Client: The target is the flagellar biosynthesis repressor FlbT, from Rhodobacterales.

Target sequence: MALRLTLKPNEKIVINGCVIRNADRRQMLTIENHADIVRGVDLLDEGEAGSPVKNVYFFIQTALLTPAVRDELIPVIHKDLAKLVPVFHEEIGGHIFEAANHVSCRDFYKAMRALRPLIQYEARLLDMLQGKSDDAQVSAAAE

Starting binder sequence: QNSGRKLTEEGRRLIEEAAEKIENGDYKKRQELLDYAHERSGLSKNLFYDAFRLMYFHLYEFQ

Predicted structure:
């Protein structure tokens, strides 16, 4: 099944572990087979990690993109994931176990995908704690 | 709109107060302090405790 991928100017993406930067124009690609794709919006910059879940996500991203430090990062990632388990209630905590399993299998792409809902939930909690979010939206998310 | 914002603002205040009391040792039983703050907040149990644990972890454990 084909996937159409519209790239923004200068967007960085990762396709099957290959880091690709688009040129200065909007481009459309058709991906005709299955590929593991990380969009630029799902990549964290160094300055964007500043919360517990985002820091672990960034380490997993670094393990995906930087083979030289990968084996060194795996135990750090597992330690940090373990620290997060008691922070969240059971239903949310399931994302952590899923991510840990993928890290053990060295599937860093799937580990990042597993953490995306937790990153979103964490962001809503932090926005509430800083007074920045829509209160009704945060309340619904905690269900 | 304003009732949702008012509830979350009170919840945030109660969470911050509970964390402060825990850091200062101003409690007999930690869980009783938190249960009382949760009850006063009007937030769901999951929202209150996840928010408290995240804030406490972020401020005092993860720094």
């Amino acid at each position: 099944m084909a996937l159409r991928l519209t790239l923004k100017p200068n967007e960085k993406i990762v396709i099957n572990g290959c880091v690709i930067r688009n040129a200065d124009r909007r481009q459309m690609l058709t991906i005709e087979n299955h590929a593991d794709i990380v969009r630029g919006v799902d990549l964290l910059d160094e300055g964007e990690a500043g919360s517990p879940v985002k820091n672990v996500y960034f380490f997993i991203q670094t393990a995906l993109l930087t083979p030289a430090v990968r084996d060194e990062l795996i135990p750090v990632i597992h330690k940090d994931l373990a620290k997060l388990v008691p922070v969240f209630h059971e239903e949310i905590g399931g994302h952590i176990f899923e991510a840990a399993n993928h890290v053990s299998c060295r599937d860093f792409y799937k580990a990042m995908r597993a953490l995306r809902p937790l990153i979103q939930y964490e962001a809503r909690l932090l926005d509430m704690l800083q007074g920045k979010s829509d209160d009704a939206q945060v309340s619904a998310a905690a269900e | 709109q304003n009732s949702g914002r008012k509830l979350t603002e009170e919840g945030r205040r109660l969470i911050e107060e509970a964390a402060e009391k825990i850091e200062n040792g101003d409690y007999k039983k930690r869980q009783e302090l938190l249960d009382y703050a949760h009850e006063r907040s009007g937030l769901s149990k999951n929202l209150f405790y996840d928010a408290f644990r995240l804030m406490y972890f972020h401020l005092y454990e993860f720094q």

Consultant: All the structures and binding outcomes here are computed predictions, not measurements.

Client: The first mutant of the binder carries R40K, N46E and D50S. R40 has no stable target contact, N46 rests against target H89, and D50 touches target F88 while hydrogen bonding to Y121 and to both the side chain and backbone of H89. Could you check whether this gives FlbT a stronger partner?

Consultant: It gives a far weaker predicted partner, with no reliable placement on the target. Losing D50's hydrogen bonds is a plausible cause, though the mutations aren't separated.

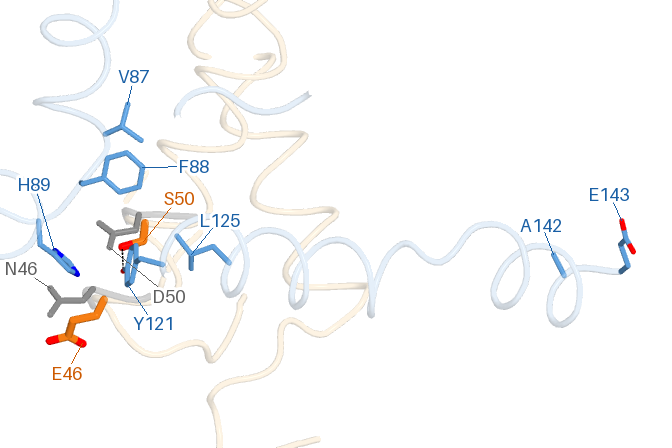
D50S and N46E near target F88, H89 and Y121, with old side chains gray, new ones orange and target residues blue. Throughout, dashed lines are the polar contacts of just the one model drawn; the text goes by what most predictions agree on, which may be fewer bonds.

Client: After D50N alone, at that same site beside target H89 and Y121, does the binder hold on more or less avidly?

Consultant: Far less avidly, the prediction suggests, and no clear binding arrangement emerges. Asparagine keeps aspartate's size but drops its charge, so the charge seems important in this parent sequence.

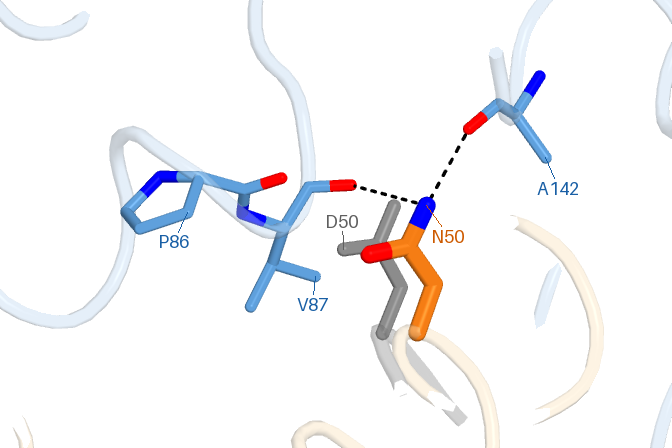
D50N near target P86, V87 and A142, with the parent overlaid on the mutant's pose.

Client: Take E16W, D50R and F57E. E16 grazes target L129, D50 holds its hydrogen bonds, and F57 lies against target P52, K83, L84 and V87. Is the effect on affinity enhancing, neutral or detrimental?

Consultant: Severely detrimental, as modelled, and the new contacts are uncertain. Reversing the charge at 50 and putting a charge against a largely nonpolar patch at 57 could each contribute.

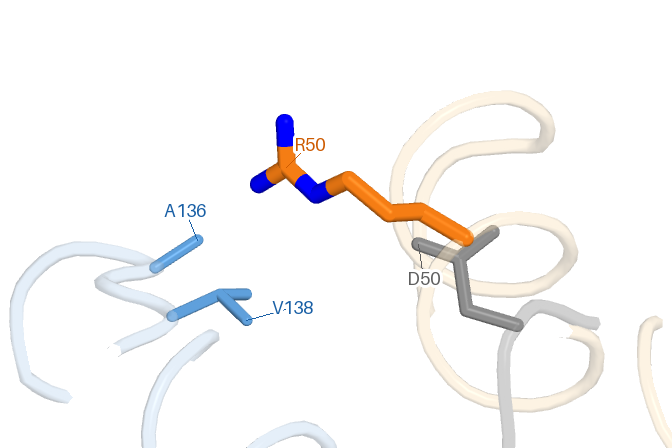
D50R near target A136 and V138, with the parent overlaid on the mutant's pose.

Client: Does D50Y, replacing the aspartate at target H89 and Y121 with an aromatic residue, give better affinity than the parent sequence has?

Consultant: No, poorer predicted affinity. The binder sits differently, with Y50 against target P52, L84, V87 and F88 and hydrogen bonded to E122. The ring is probably too large for the original polar site.

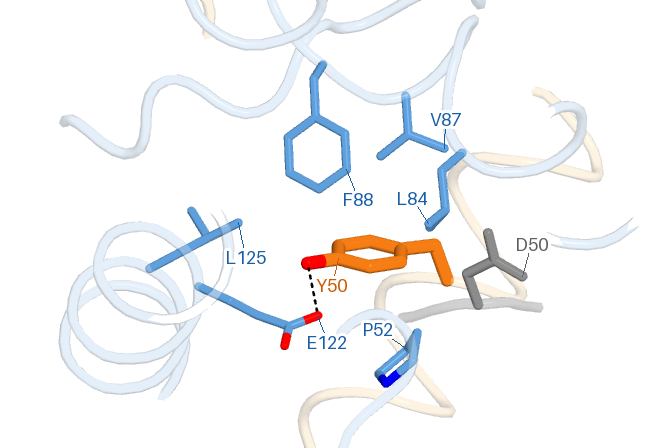
D50Y near target P52, V87, F88 and E122, with the parent overlaid on the mutant's pose.

Client: Binder L54 nestles among target P52, V87, E122, L125 and L126. Is the L54N mutant worth pursuing for binding?

Consultant: No, it is predicted to bind far worse, without a dependable pose. This mostly hydrophobic pocket probably cannot compensate asparagine for the hydrogen bonds it would give up with water.

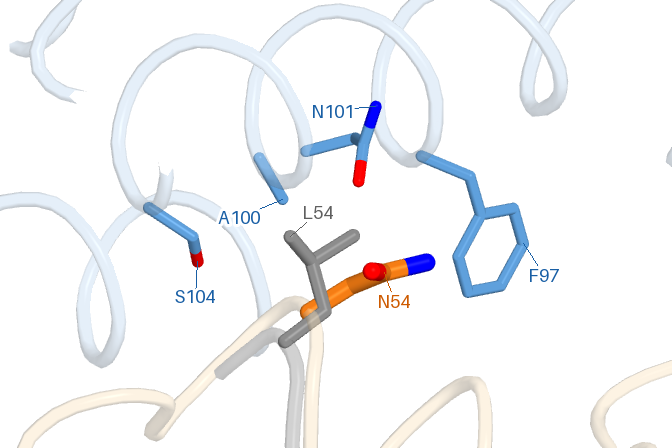
L54N near target F97, A100 and N101, with the parent overlaid on the mutant's pose.

Client: D50E lengthens the acid that bonds to target H89 and Y121. Could you check whether that makes a stronger partner?

Consultant: It makes a weaker one in the prediction. E50 still bonds to target Y121 and the H89 backbone, but the bond to the H89 side chain goes, as does binder N46's contact there. Charge alone seems insufficient; reach matters too.

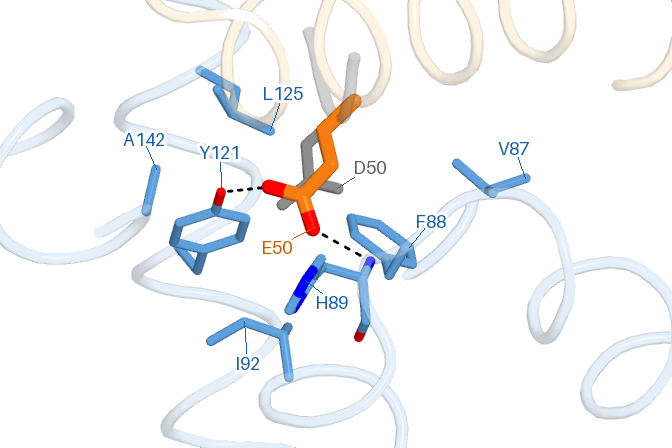
D50E beside target F88, H89 and Y121.

Client: Binder N46 touches target H89, and binder L47 meets target M128, V138, S139 and A142. After N46E and L47P, with D50N at the hydrogen-bonding site, is binding more or less avid?

Consultant: Less avid, as computed. The binder shifts: E46 has no lasting contact, P47 meets target D135, and N50 bonds to target Y121 and touches L125. Losing hold of H89 may explain the drop, but the contacts don't clearly explain why it is milder than with D50N alone.

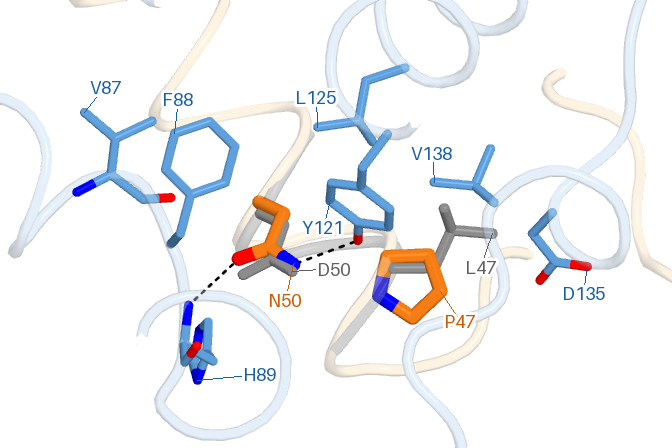
D50N and L47P near target H89, Y121, L125 and D135.

Client: Binder R53 hydrogen bonds to the backbone of target P86 and V87, while binder L54 and F57 cover the patch around target P52 and V87. How would you classify R53K, L54P and F57L together?

Consultant: Strongly detrimental to predicted affinity, leaving no trustworthy pose. Proline probably disrupts the binder's third helix, and the smaller residues at 53 and 57 may add to the loss.

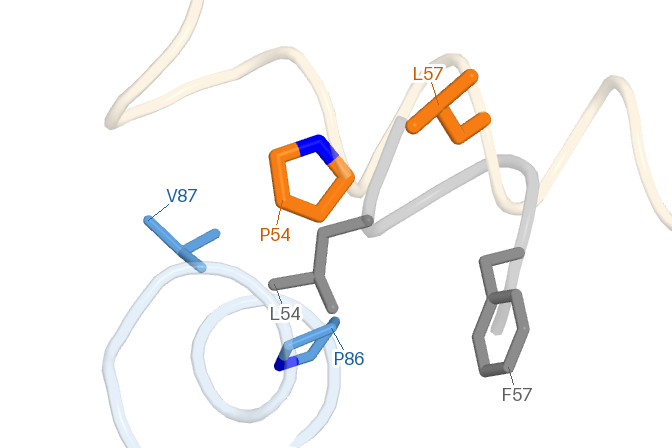
L54P and F57L near target P86 and V87, with the parent overlaid on the mutant's pose.

Client: Do I15W, S44V and R53K give better affinity? I15 contacts target L129, S44 brushes target A142 from a loop, and R53 makes those backbone bonds.

Consultant: No, much poorer modelled affinity, and the binder's position is unresolved. Lysine may not reproduce arginine's hydrogen bonds, or tryptophan may crowd the interface. Neither is isolated here.

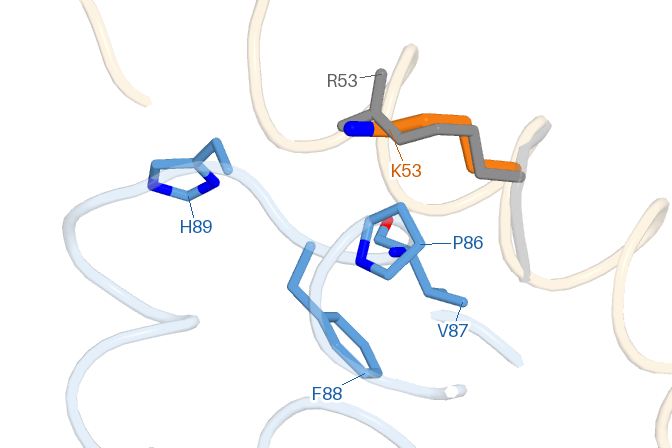
R53K beside target P86 and V87.

Client: D50Q, R53F and L54I change the residues holding target H89, the P86–V87 backbone and the pocket by L125, respectively. Is this mutant worth pursuing?

Consultant: No, it is expected to bind far worse, with no convincing arrangement. Phenylalanine's side chain cannot donate hydrogen bonds, glutamine is longer than aspartate and neutral, and isoleucine branches differently from leucine. Any of these might matter.

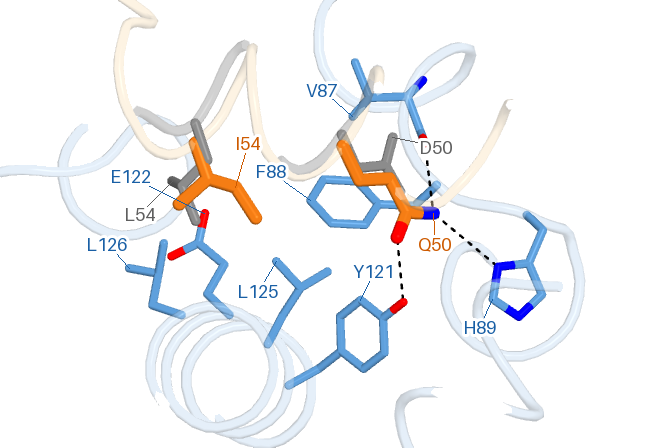
D50Q and L54I near target H89, Y121 and L125, with the parent overlaid on the mutant's pose.

Client: Binder H58 leans on target P52. Could you check whether H58I gives FlbT a stronger partner?

Consultant: Yes, a stronger predicted partner, and it becomes the parent sequence. I58 still meets target P52, whose nonpolar ring probably suits a hydrophobic neighbor. The pose also shifts: binder K6 gains a salt bridge to target D127 and binder L7 a backbone hydrogen bond to target M128, while binder I15 loses its contact with target L129.

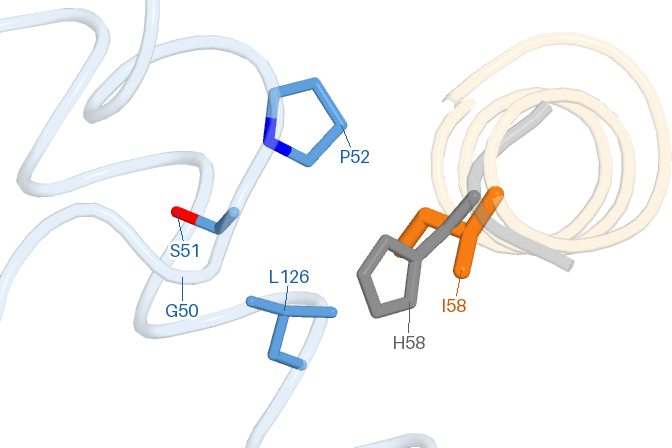
H58I beside target S51, P52 and L126.

Client: In this parent, S3 skims target D127, E16 has no stable contact, and D50 bonds to target H89 and Y121. After S3E, E16K and D50N, is binding more or less avid?

Consultant: More avid, by prediction, so all three carry forward. E3 and K16 make no persistent contact, and N50 keeps the hydrogen bonds, so asparagine can serve in this background. Binder R12 gains a bond to the target M128 backbone and I15 regains target L129, while the recent K6 and L7 interactions disappear. These contacts don't reveal which mutation helps.

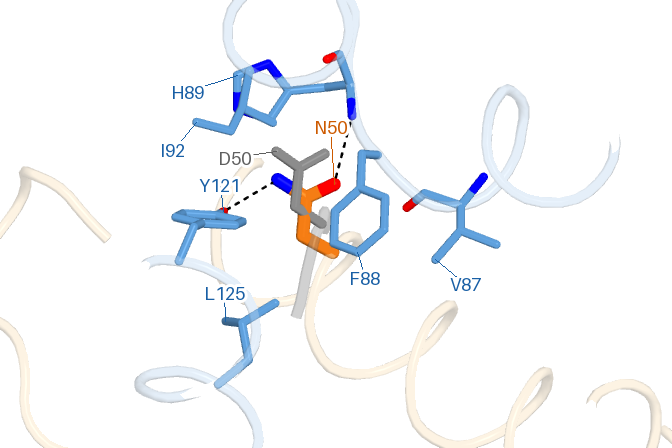
D50N beside target F88, H89 and Y121.

Client: Now classify N50D, A51V and M55L. N50 bonds to target H89 and Y121, A51 scarcely reaches target L125 and L129, and M55 rests on L129.

Consultant: Enhancing, as modelled, making this the new parent sequence. D50 keeps the bonds and adds contact with target F88, V51 sits against target L125 and L129, and L55 stays on L129. Binder K16 now bonds to that leucine's backbone, and binder N46 meets target H89. Fuller hydrophobic packing and the restored charge may both contribute.

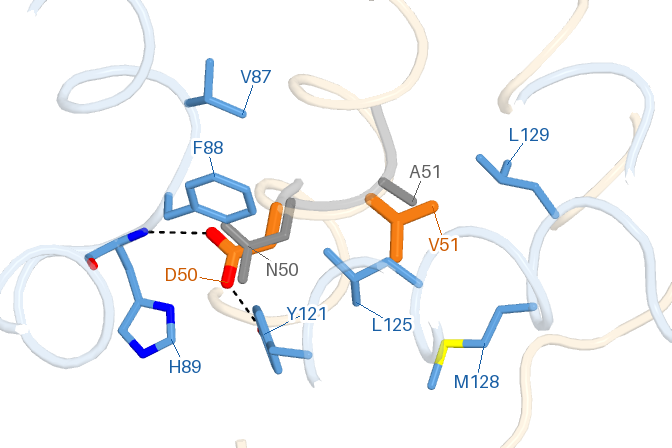
N50D and A51V beside target H89, Y121, L125 and L129.

Client: Do E9K, K16R and L33I give better affinity than that parent has? K16 bonds to the target L129 backbone, while E9 and L33 have no regular target partner.

Consultant: No, about equal predicted affinity, so the parent stays. R16 makes the same bond, and K9 and I33 remain unengaged. Either basic residue appears able to serve at 16.

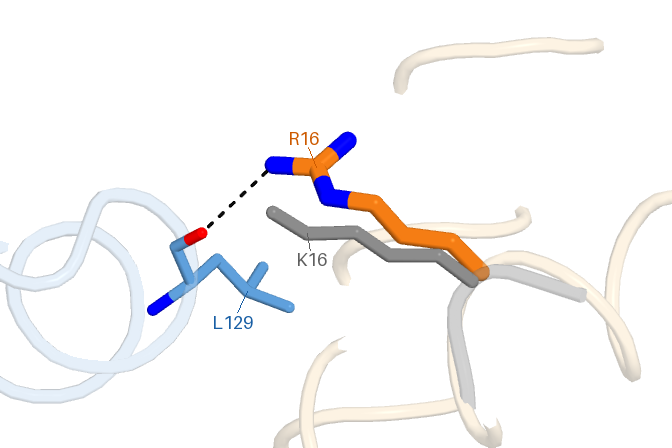
K16R beside target L129.

Client: Binder N46 touches target H89, V51 meets target L125 and L129, and I58 meets target P52. Is a mutant with N46D, V51A and I58T worth pursuing?

Consultant: Not for binding, which is computed to be about unchanged, so the parent is kept. D46 still touches target H89, while A51 and T58 only graze their partners. Binder L7 and I15 gain contact with target L129, and binder L43 with target M128, which may offset the looser packing.

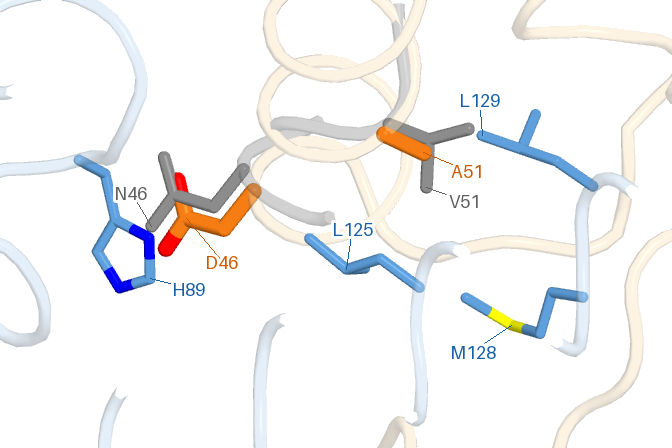
V51A and N46D beside target H89, L125 and L129.

Client: Could you check whether I15L, N46D and V51I make a stronger partner? I15 only brushes target L129, N46 touches target H89, and V51 lies on target L125 and L129.

Consultant: They make a weaker one in the prediction. L15 and D46 keep similar contacts and I51 also reaches target M128, but binder K16 loses its bond to target L129. Isoleucine may be too bulky here, though its effect isn't isolated.

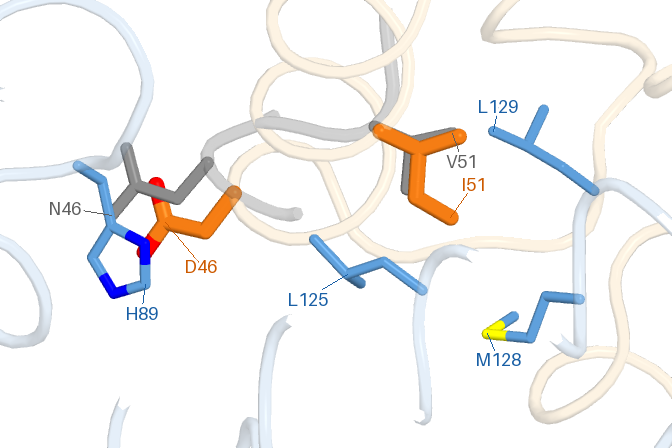
V51I and N46D beside target H89, L125, M128 and L129.

Client: Binder R5, in a loop, lightly touches target M128. After R5K, is binding more or less avid?

Consultant: Apparently neither; predicted binding looks unchanged, and the parent stays. K5 skims target R124 and M128, and binder L54 loses contact with target P52. Position 5 seems peripheral enough to accept either basic residue.

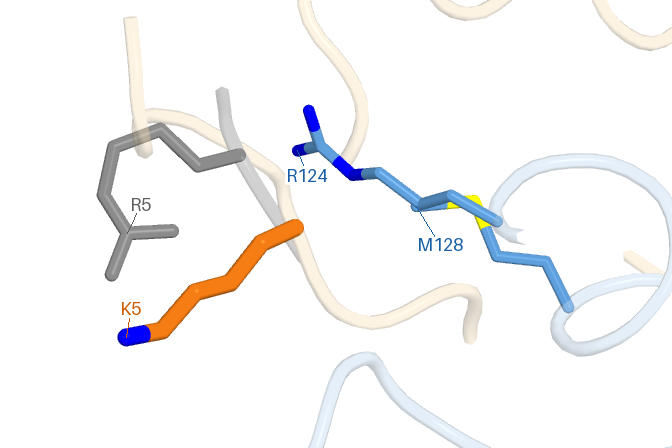
R5K near target R124 and M128.

Client: Which design ranks highest overall?

Consultant: The parent carrying S3E, E16K, A51V, M55L and H58I, with aspartate at 50. It is predicted to bind far better than the start, with a confidently modelled interface.

Its sequence: QNEGRKLTEEGRRLIKEAAEKIENGDYKKRQELLDYAHERSGLSKNLFYDVFRLLYFILYEFQ

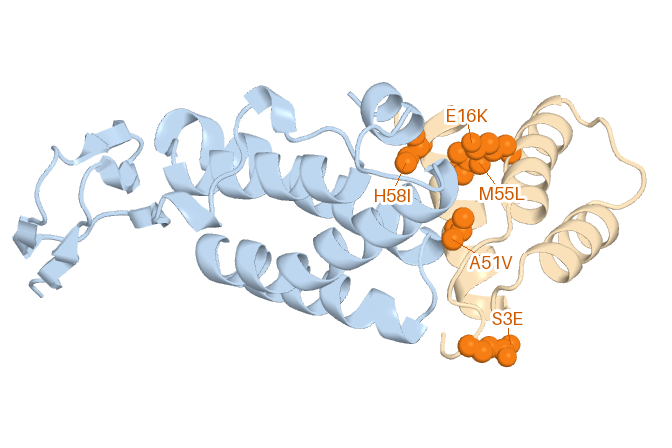
The whole final complex, with the target pale blue, the binder pale orange and side chains that differ from the start as orange spheres.

Client: What does this target want from a binder?

Consultant: The predictions favor an interface carried by the binder's third helix, with polar anchors beside a hydrophobic face. Position 50 suits a short hydrogen-bonding residue facing target H89 and Y121. Aspartate is the most dependable, while asparagine works only in some backgrounds. Arginine at 53 holds the target P86–V87 backbone, though it is never changed alone.

On the hydrophobic face, they favor leucine at 54, phenylalanine at 57 and isoleucine at 58 around target P52, which binder F62 also touches. Valine at 51 and leucine at 55 cover the target's L125–L129 stretch, although their separate contributions are unknown. From the first helix, basic residues at 12 and 16 bond to the backbone of target M128 and L129.

The predictions argue against longer or bulkier residues at 50 and a polar one at 54. Less certainly, since the mutations come in groups, they also disfavor proline in the third helix, an acid at 57, replacing R53 and going larger than valine at 51.